# Design review: a nanobody against a DksA/TraR zinc finger protein

The target was the zinc finger DksA/TraR C4-type domain-containing protein from the Patescibacteria group.

Target sequence: MTIDYQHFKEKLEKEKKLLEEELEKVGRRNPDNPSDWEATPPADRDSSSQADENIAADNIEAYENNEAILNTLETRYNDLKSGLDKIKHGVYGLCQVCQEEIEAERLEANPSARTCKQHME

Starting nanobody, numbered sequentially along the chain: QVQLQESGGGLVQPGGSLRLSCAASGFTSSNYTMSWVRQAPGEGREWVSYIDGIIDDTYYARSVKGRFTIARDNVKNTLYLLMDSLKSDDTAVYYCARGDFDDDLDDFEDHWGQGTQVTVSS

Predicted starting complex, target first:
Amino acid sequence: MTIDYQHFKEKLEKEKKLLEEELEKVGRRNPDNPSDWEATPPADRDSSSQADENIAADNIEAYENNEAILNTLETRYNDLKSGLDKIKHGVYGLCQVCQEEIEAERLEANPSARTCKQHME
Amino acid sequence: QVQLQESGGGLVQPGGSLRLSCAASGFTSSNYTMSWVRQAPGEGREWVSYIDGIIDDTYYARSVKGRFTIARDNVKNTLYLLMDSLKSDDTAVYYCARGDFDDDLDDFEDHWGQGTQVTVSS
Repeated sequence: MTIDYQHFKEKLEKEKKLLEEELEKVGRRNPDNPSDWEATPPADRDSSSQADENIAADNIEAYENNEAILNTLETRYNDLKSGLDKIKHGVYGLCQVCQEEIEAERLEANPSARTCKQHME
Repeated sequence: QVQLQESGGGLVQPGGSLRLSCAASGFTSSNYTMSWVRQAPGEGREWVSYIDGIIDDTYYARSVKGRFTIARDNVKNTLYLLMDSLKSDDTAVYYCARGDFDDDLDDFEDHWGQGTQVTVSS
């Protein structure tokens, strides 16, 4: 069984690019660590005053929602980056538990899969 | 400035053990993919071991699996390669390398050190 690195590299790169677009909606790259993302406030909110408790509470909730979305997106983004890095180092498509090849059908369905079917949780 | 400094190499008998260290400075090594690469005299470079900078998955070349262990010490910002059951075929200069998680996948060796010599004499 030979894993087609070029095919999966293209899939991972496409998904990564799309995910970067989603990340820009709720966050931005950390200027001190560009590989990291941080949540941004919604563009139409003002958090500078406690004089309006309803606006302040809405802003806190919007930040929390963006942070939750960002955490979910960042997890998937990291999985994609890990897959591309594994292709670069010749270890893509190997089960983290046993180092045998992950089934091609599993990789086709999830290019970021880390384990074979025997070691799925 | 990104720097990697390997140490711990030396002369060892077959069946012996060594621990190589890679002290990282200028970056947080736990945020990066790190690897060990070796080069025997007159040979090309051979990948030895890999640890993922995001999820810490580890992989080994078939020739060293079961004998070598890659590990991190995040407090000391140091990568290790623990080598057991050394064979003459393991004689090489060992390099620590940092993978780049940027979009440029054509760059396999963005940063690496000067290497440390391991010699396994029969």

All structures and effects on binding described here were computed with a model, and none was measured.

## Round 1: T33S + I55D

In the starting nanobody, T33 in CDR1 lay against target D85 and hydrogen-bonded to it, while I55 in CDR2 rested on target R114. Mutating them to serine and aspartate was predicted to improve binding.

S33 kept the threonine's contacts, and D55 formed salt bridges with target K86 and R114. Nanobody S35 and the G99 backbone also gained hydrogen bonds to target H89. A carboxylate probably suited this basic patch better than a hydrocarbon, although neither mutation was tested alone. This design became the template, the running best on which further mutations were made.

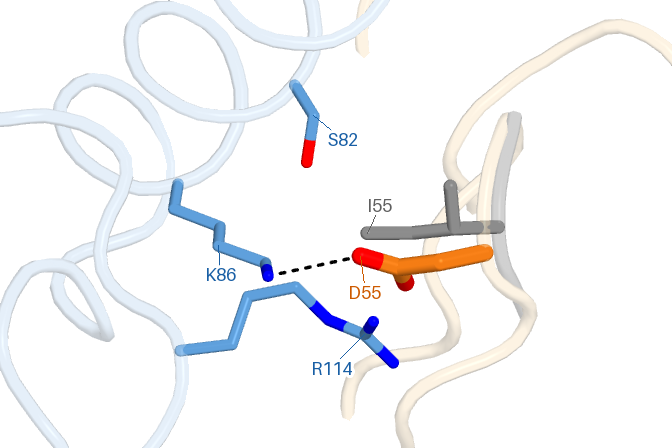
I55D is shown with the old side chain in gray, the new one in orange, and target S82, K86 and R114 in blue. Here and below, any dashes link polar atoms that lie close in one sampled model; the discussion ignores those that don't recur across predictions.

## Round 2: G99S + D103E

Both mutations fell in CDR3, where the G99 backbone hydrogen-bonded to target H89 and D103 had no consistent partner in the template. Predicted affinity was higher, and both were carried forward.

The nanobody shifted on the target. S99 hydrogen-bonded to target D85, as did nanobody Y50, while S33 let go of it. E103 formed salt bridges with target R29 and K81 and lay against target P34 and S35. The added hydroxyl and the longer acidic side chain may each have helped, but their effects could not be separated from the shift.

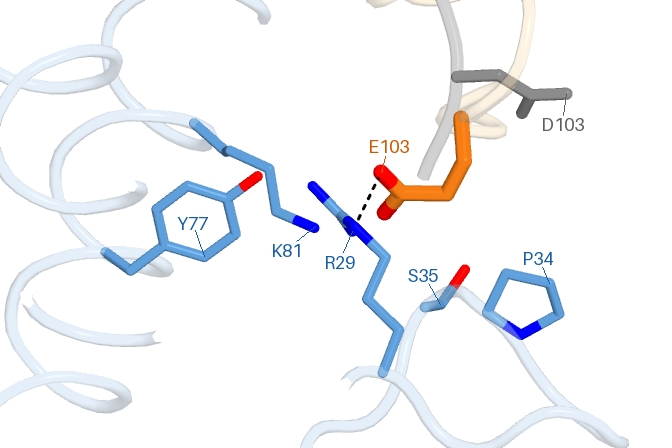
D103E is shown near target R29, P34, S35, Y77 and K81, with the old nanobody laid onto the new pose.

## Round 3: D57A + D110G

D57 in CDR2 touched target Q96 and formed a salt bridge with target R114. D110 in CDR3 hydrogen-bonded to target H89 while sitting near the like charge of target D85. With both carboxylates removed, the modelled interaction got much weaker, and the template was kept.

A57 only grazed Q96, G110 made no lasting contact, and nanobody E103 lost its salt bridge to target R29. Nanobody D52 picked up R114, which may have compensated at position 57. The lost H89 bond or a more flexible CDR3 could explain the decline, but this round alone could not assign it.

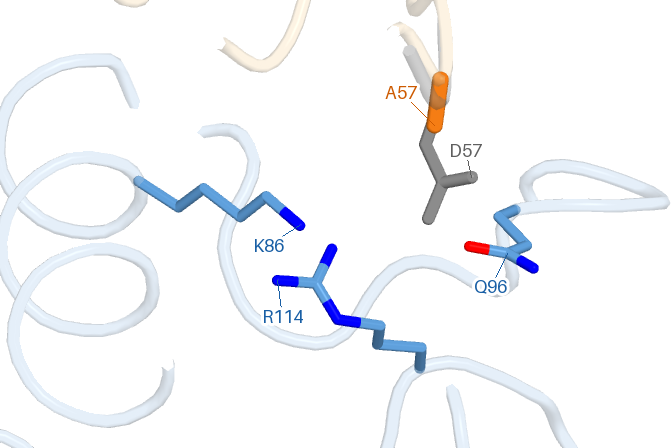
D57A is shown with target K86, Q96 and R114.

## Round 4: Y59N + S99R

The ring of Y59 in CDR2 lay on target V91 and L94, and S99 in CDR3 hydrogen-bonded to target D85. This pair was expected to hurt binding severely and was dropped.

The model could not place the nanobody reliably, so there were no new contacts to interpret. Asparagine was plausibly too small and polar to cover the hydrophobic patch, and arginine may have been too bulky for the serine's place despite the nearby acid.

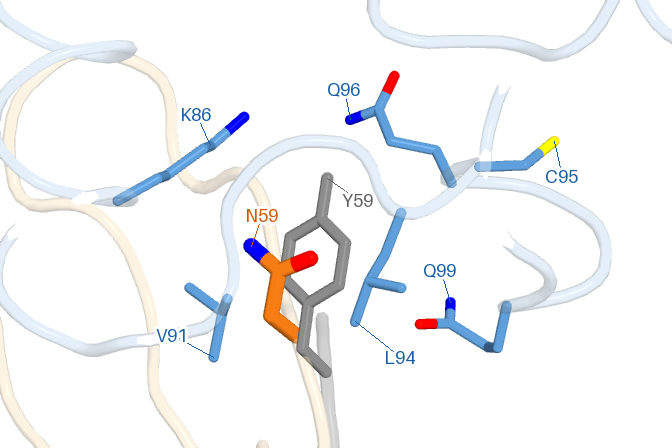
Y59N is shown among target K86, V91, L94, C95, Q96 and Q99.

## Round 5: Y50E + Y59Q

Two CDR2 tyrosines were replaced. Y50 hydrogen-bonded to target D85 and nestled against D85, K86, H89 and V91, while Y59 covered target V91 and L94. Predicted affinity was far lower, leaving the template unchanged.

No dependable binding pose emerged. Both rings had met V91, so their loss probably removed much of the nonpolar contact. Glutamate at position 50 may also have been repelled by D85.

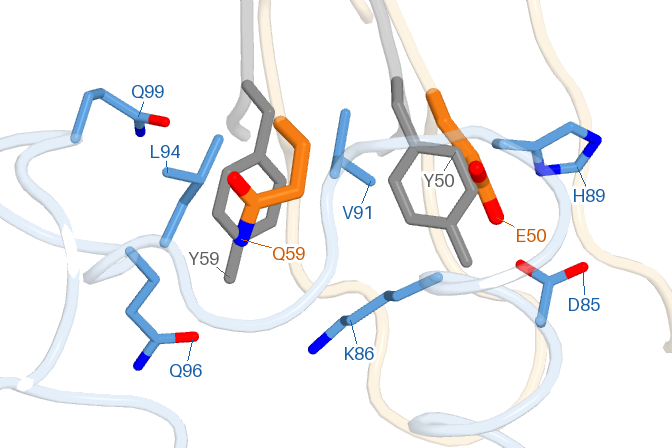
Y50E + Y59Q is shown with target D85, K86, H89, V91, L94, Q96 and Q99.

## Round 6: S30G + D57A

S30 in CDR1 had no regular contact with the target, whereas D57 touched target Q96 and paired with target R114. Predicted binding was essentially unchanged, and the template was retained.

A57 still touched Q96, nanobody Y59 gained contact with it, and nanobody D52 again formed a salt bridge with R114. The charge at position 57 thus seemed dispensable when a neighboring acid could stand in. By inference, the large loss in round 3 owed more to D110G, or to that combination, than to D57A alone.

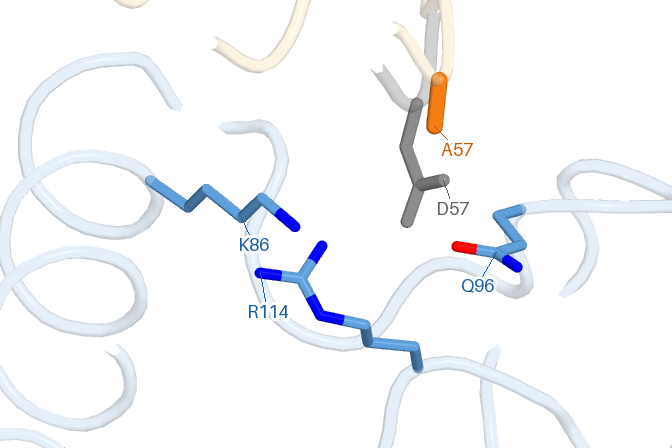
D57A is shown beside target K86, Q96 and R114.

## Round 7: D57E + F108L

D57, the partner of target Q96 and R114, was lengthened to glutamate. F108 in CDR3, which lay across target K81, L84 and D85 and bonded through its backbone to target K88, became leucine. Together they were predicted to impair binding greatly, and neither was kept.

E57 stayed on Q96 but lost the R114 salt bridge, and L108 retained only the backbone bond. Nanobody D52 paired with R114 but no longer rested on target K86. The longer acid may have fitted poorly among its CDR2 neighbors, though the contacts did not clearly explain so large a drop.

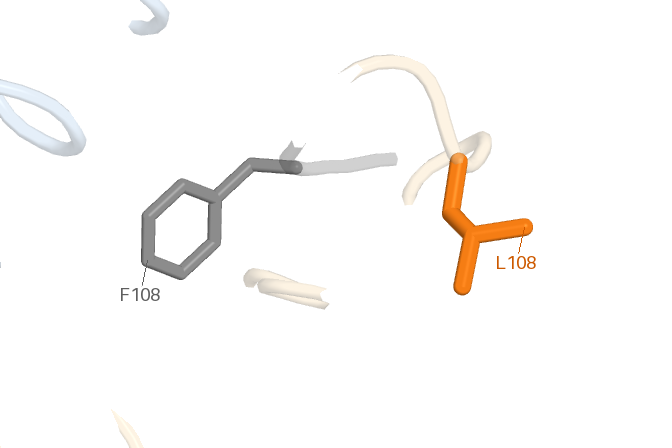
F108L is shown with the old nanobody laid onto the new pose and no target residue close enough to be drawn.

## Round 8: S35G + Y50M

Nanobody S35 in CDR1 only brushed target H89. Y50 sat against target D85, K86, H89 and V91, with a hydrogen bond to D85. The modelled interaction became far weaker, so the template stood.

The nanobody's position on the target was now uncertain. Methionine is hydrophobic but has neither a flat ring nor a hydroxyl, and together with round 5 this suggested that those features mattered at position 50. Glycine at 35 could also have loosened the supporting strand.

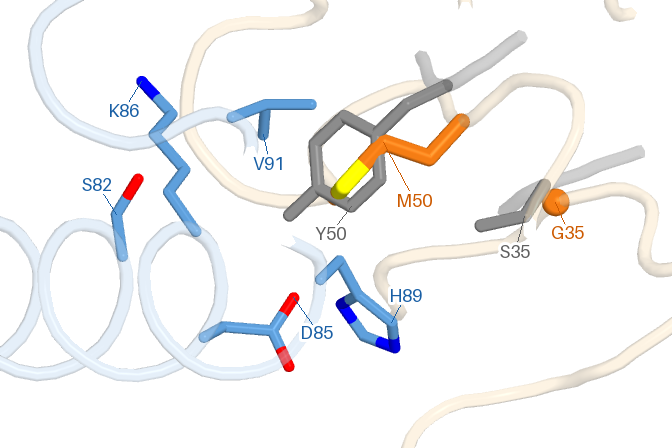
S35G + Y50M is shown with target S82, D85, K86, H89 and V91.

## Round 9: D57G + F108P

Glycine replaced D57, which contacted target Q96 and R114, and proline replaced F108, which contacted target K81, L84, D85 and K88. The mutations were expected to hurt binding and were not carried forward.

G57 scarcely reached Q96, and P108 touched K88 without the backbone hydrogen bond. Elsewhere in CDR3, F101 lost target K16, and E103 lost target P34 and its salt bridge to K81. Proline's restricted backbone may have reshaped the loop, although glycine could have contributed by loosening CDR2.

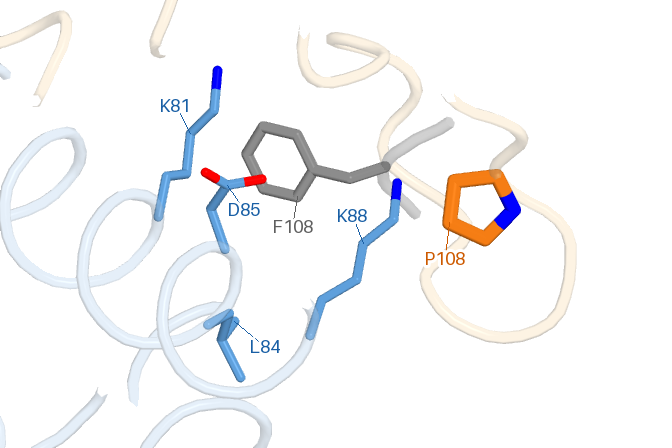
F108P is shown with target K81, L84, D85 and K88.

## Round 10: D57Y + Y59E

These mutations put a ring where D57 had met target Q96 and R114, and an acid where Y59 had met target V91 and L94. Predicted affinity fell sharply, and the template stayed as it was.

The model settled on no trustworthy pose. The exchange probably mismatched both sites, bringing charge to a hydrophobic surface and uncharged bulk to a basic one.

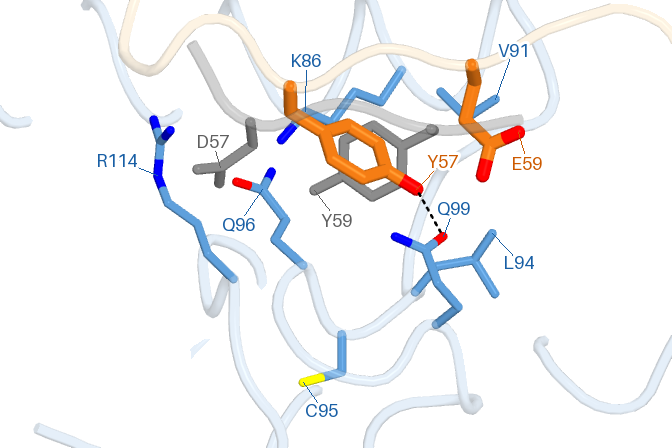
D57Y + Y59E is shown with target K86, V91, L94, C95, Q96, Q99 and R114.

## Round 11: D55L + Y59E

In CDR2, D55 lay against target R114 in a salt bridge, and Y59 rested on target V91 and L94. Leucine and glutamate at these positions made the modelled interaction much weaker and were discarded.

L55 touched target S82 and R114 but had no charge to pair, while E59 remained on V91 and L94. Nanobody D52 lost its salt bridge to target K86 and sat near the like charge of target D85, which lost its bond to nanobody S99. Both new side chains reached the target, so the likely problem was their chemistry, including the cost of stripping water from a carboxylate on a nonpolar patch.

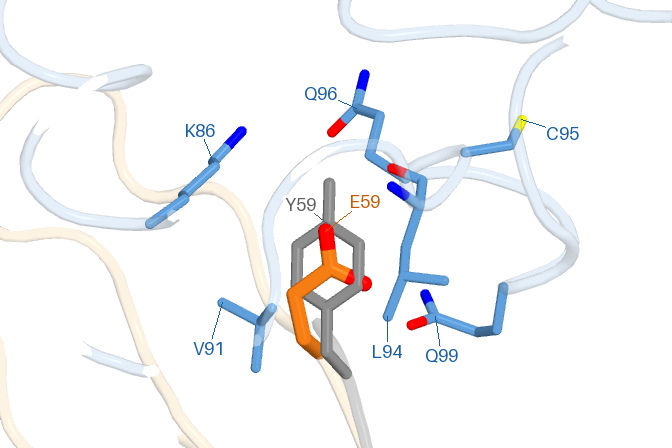
Y59E is shown with target K86, V91, L94, C95, Q96 and Q99.

## Round 12: Y59P + E109L

Y59 covered target V91 and L94, while E109 in CDR3 made only glancing contact with target K88. The pair was predicted to impair binding severely and was set aside.

No reliable complex was obtained. Proline would remove the aromatic surface and could distort the strand, which made Y59P the likelier cause, though an effect of E109L on CDR3 was not excluded.

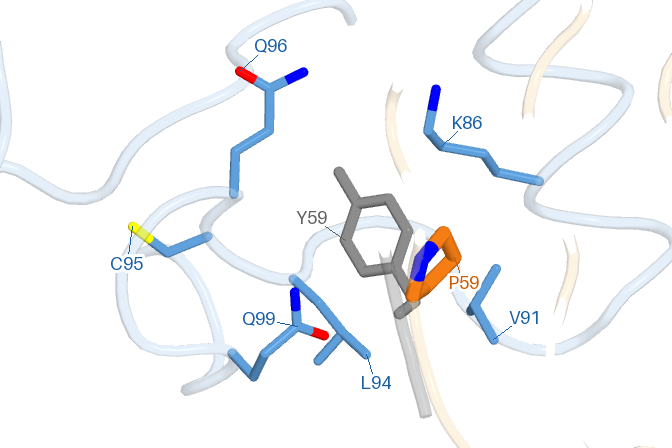
Y59P is shown among target K86, V91, L94, C95, Q96 and Q99.

## Round 13: Y59E + F108V

Two nanobody rings were replaced: Y59, on target V91 and L94, and F108, on target K81, L84 and D85. Predicted affinity was much lower, and the template was again kept.

The pose was too uncertain for contacts to be read. Y59E had now fared badly beside three different mutations, which pointed to the acid at position 59 as the common cause and said little about valine at 108.

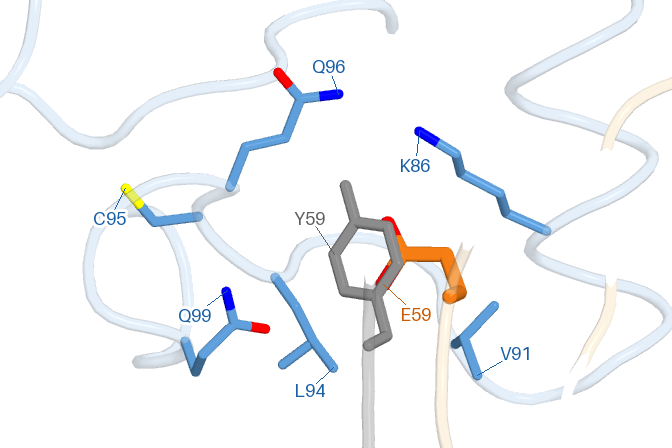
Y59E is shown beside target K86, V91, L94, C95, Q96 and Q99.

## Round 14: D52N + F108T

D52 in CDR2 rested on target K86 and formed a salt bridge with it. F108 lay on target K81, L84 and D85, with its backbone bonded to target K88. The modelled interaction got stronger, and this design became the template.

The pose shifted. N52 stayed against K86 and hydrogen-bonded to target S82, while T108 kept only the backbone bond to K88. Nanobody S33 regained its bond to D85, I54 reached K81, and D55 bonded to S82, although CDR3 lost salt bridges to target K81 and K16.

Neutralizing position 52 may have eased repulsion among the CDR2 acids, but neither mutation could be credited alone. The ring at 108 was evidently unnecessary in this setting, so its loss was not a sufficient explanation for the earlier results at that position.

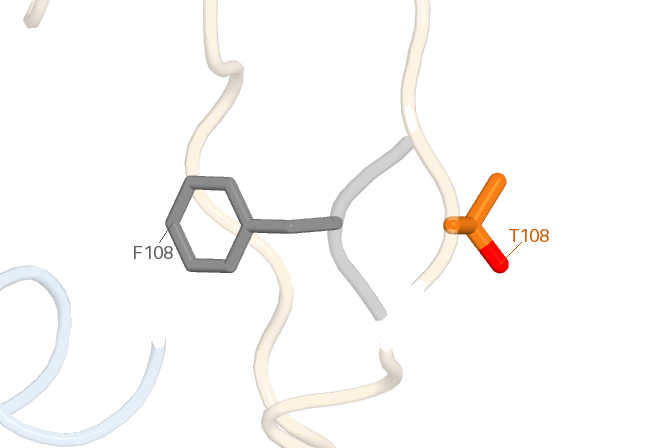
F108T is shown with the old nanobody laid onto the new pose and no target residue near enough to be drawn.

## Round 15: I54V + D57N

In the new template, I54 in CDR2 lay along target N78, K81 and S82. D57 touched target K86 and Q96 and formed salt bridges with K86 and R114. Valine and asparagine at these positions were expected to hurt binding greatly, and neither was adopted.

V54 no longer reached K81. N57 hydrogen-bonded to Q96 but lost the salt bridges, and nanobody D55 lost its bond to S82. Unlike in round 6, position 52 had no charge to offer in compensation, which may have made D57 more important. The shorter side chain at 54 could also have contributed.

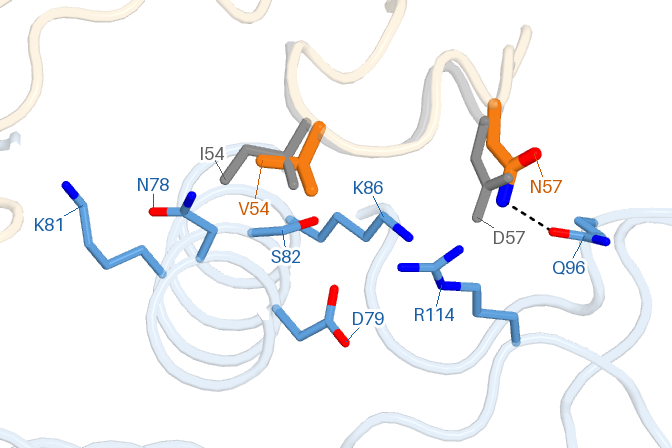
I54V + D57N is shown with target N78, D79, K81, S82, K86, Q96 and R114.

## The final design and what the target favored

The best design came from round 14 and carried T33S + D52N + I55D + G99S + D103E + F108T. Its predicted affinity was far higher than that of the starting nanobody, and its interface was modelled with confidence.

Final sequence: QVQLQESGGGLVQPGGSLRLSCAASGFTSSNYSMSWVRQAPGEGREWVSYINGIDDDTYYARSVKGRFTIARDNVKNTLYLLMDSLKSDDTAVYYCARSDFDEDLDDTEDHWGQGTQVTVSS

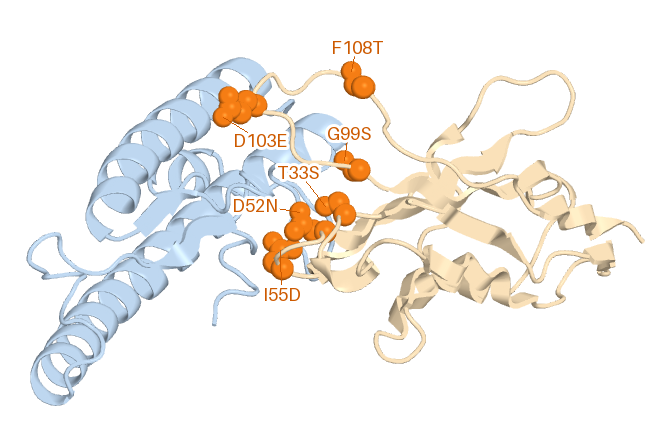
The whole final complex is shown with the target in pale blue, the nanobody in pale orange, and the side chains that differ from the start as orange spheres.

Because mutations always came in pairs, preferences at single positions remained inferences. Most consistently, the predictions favored tyrosines at nanobody positions 50 and 59. Y50 bonded to target D85 and lay on K86, H89 and V91, while Y59 covered target V91 and L94 and bonded to the L94 backbone. The framework extended this surface, with W47 on target V91 and with Y60 and K65 holding the target loop at C98 and Q99.

Beside that core, the predictions favored aspartates at 55 and 57 facing target K86 and R114, a neutral amide at 52 bonding to target S82, and isoleucine at 54 along the target helix. Small hydroxyl side chains at 33 and 99 suited target D85. In CDR3, the backbones of D100 and T108 bonded to target K88, and F101 rested on target L84. E103 changed partners, ending paired with target K16 but near the like charge of target E20, so its role was less certain.

The predictions disfavored replacing either tyrosine, with the most repeated evidence against an acid at 59. They also went against designs with a hydrophobic residue at 55, proline at 108, glycine at 110, a longer or bulkier side chain at 57, or no charge at 57 once position 52 was neutral.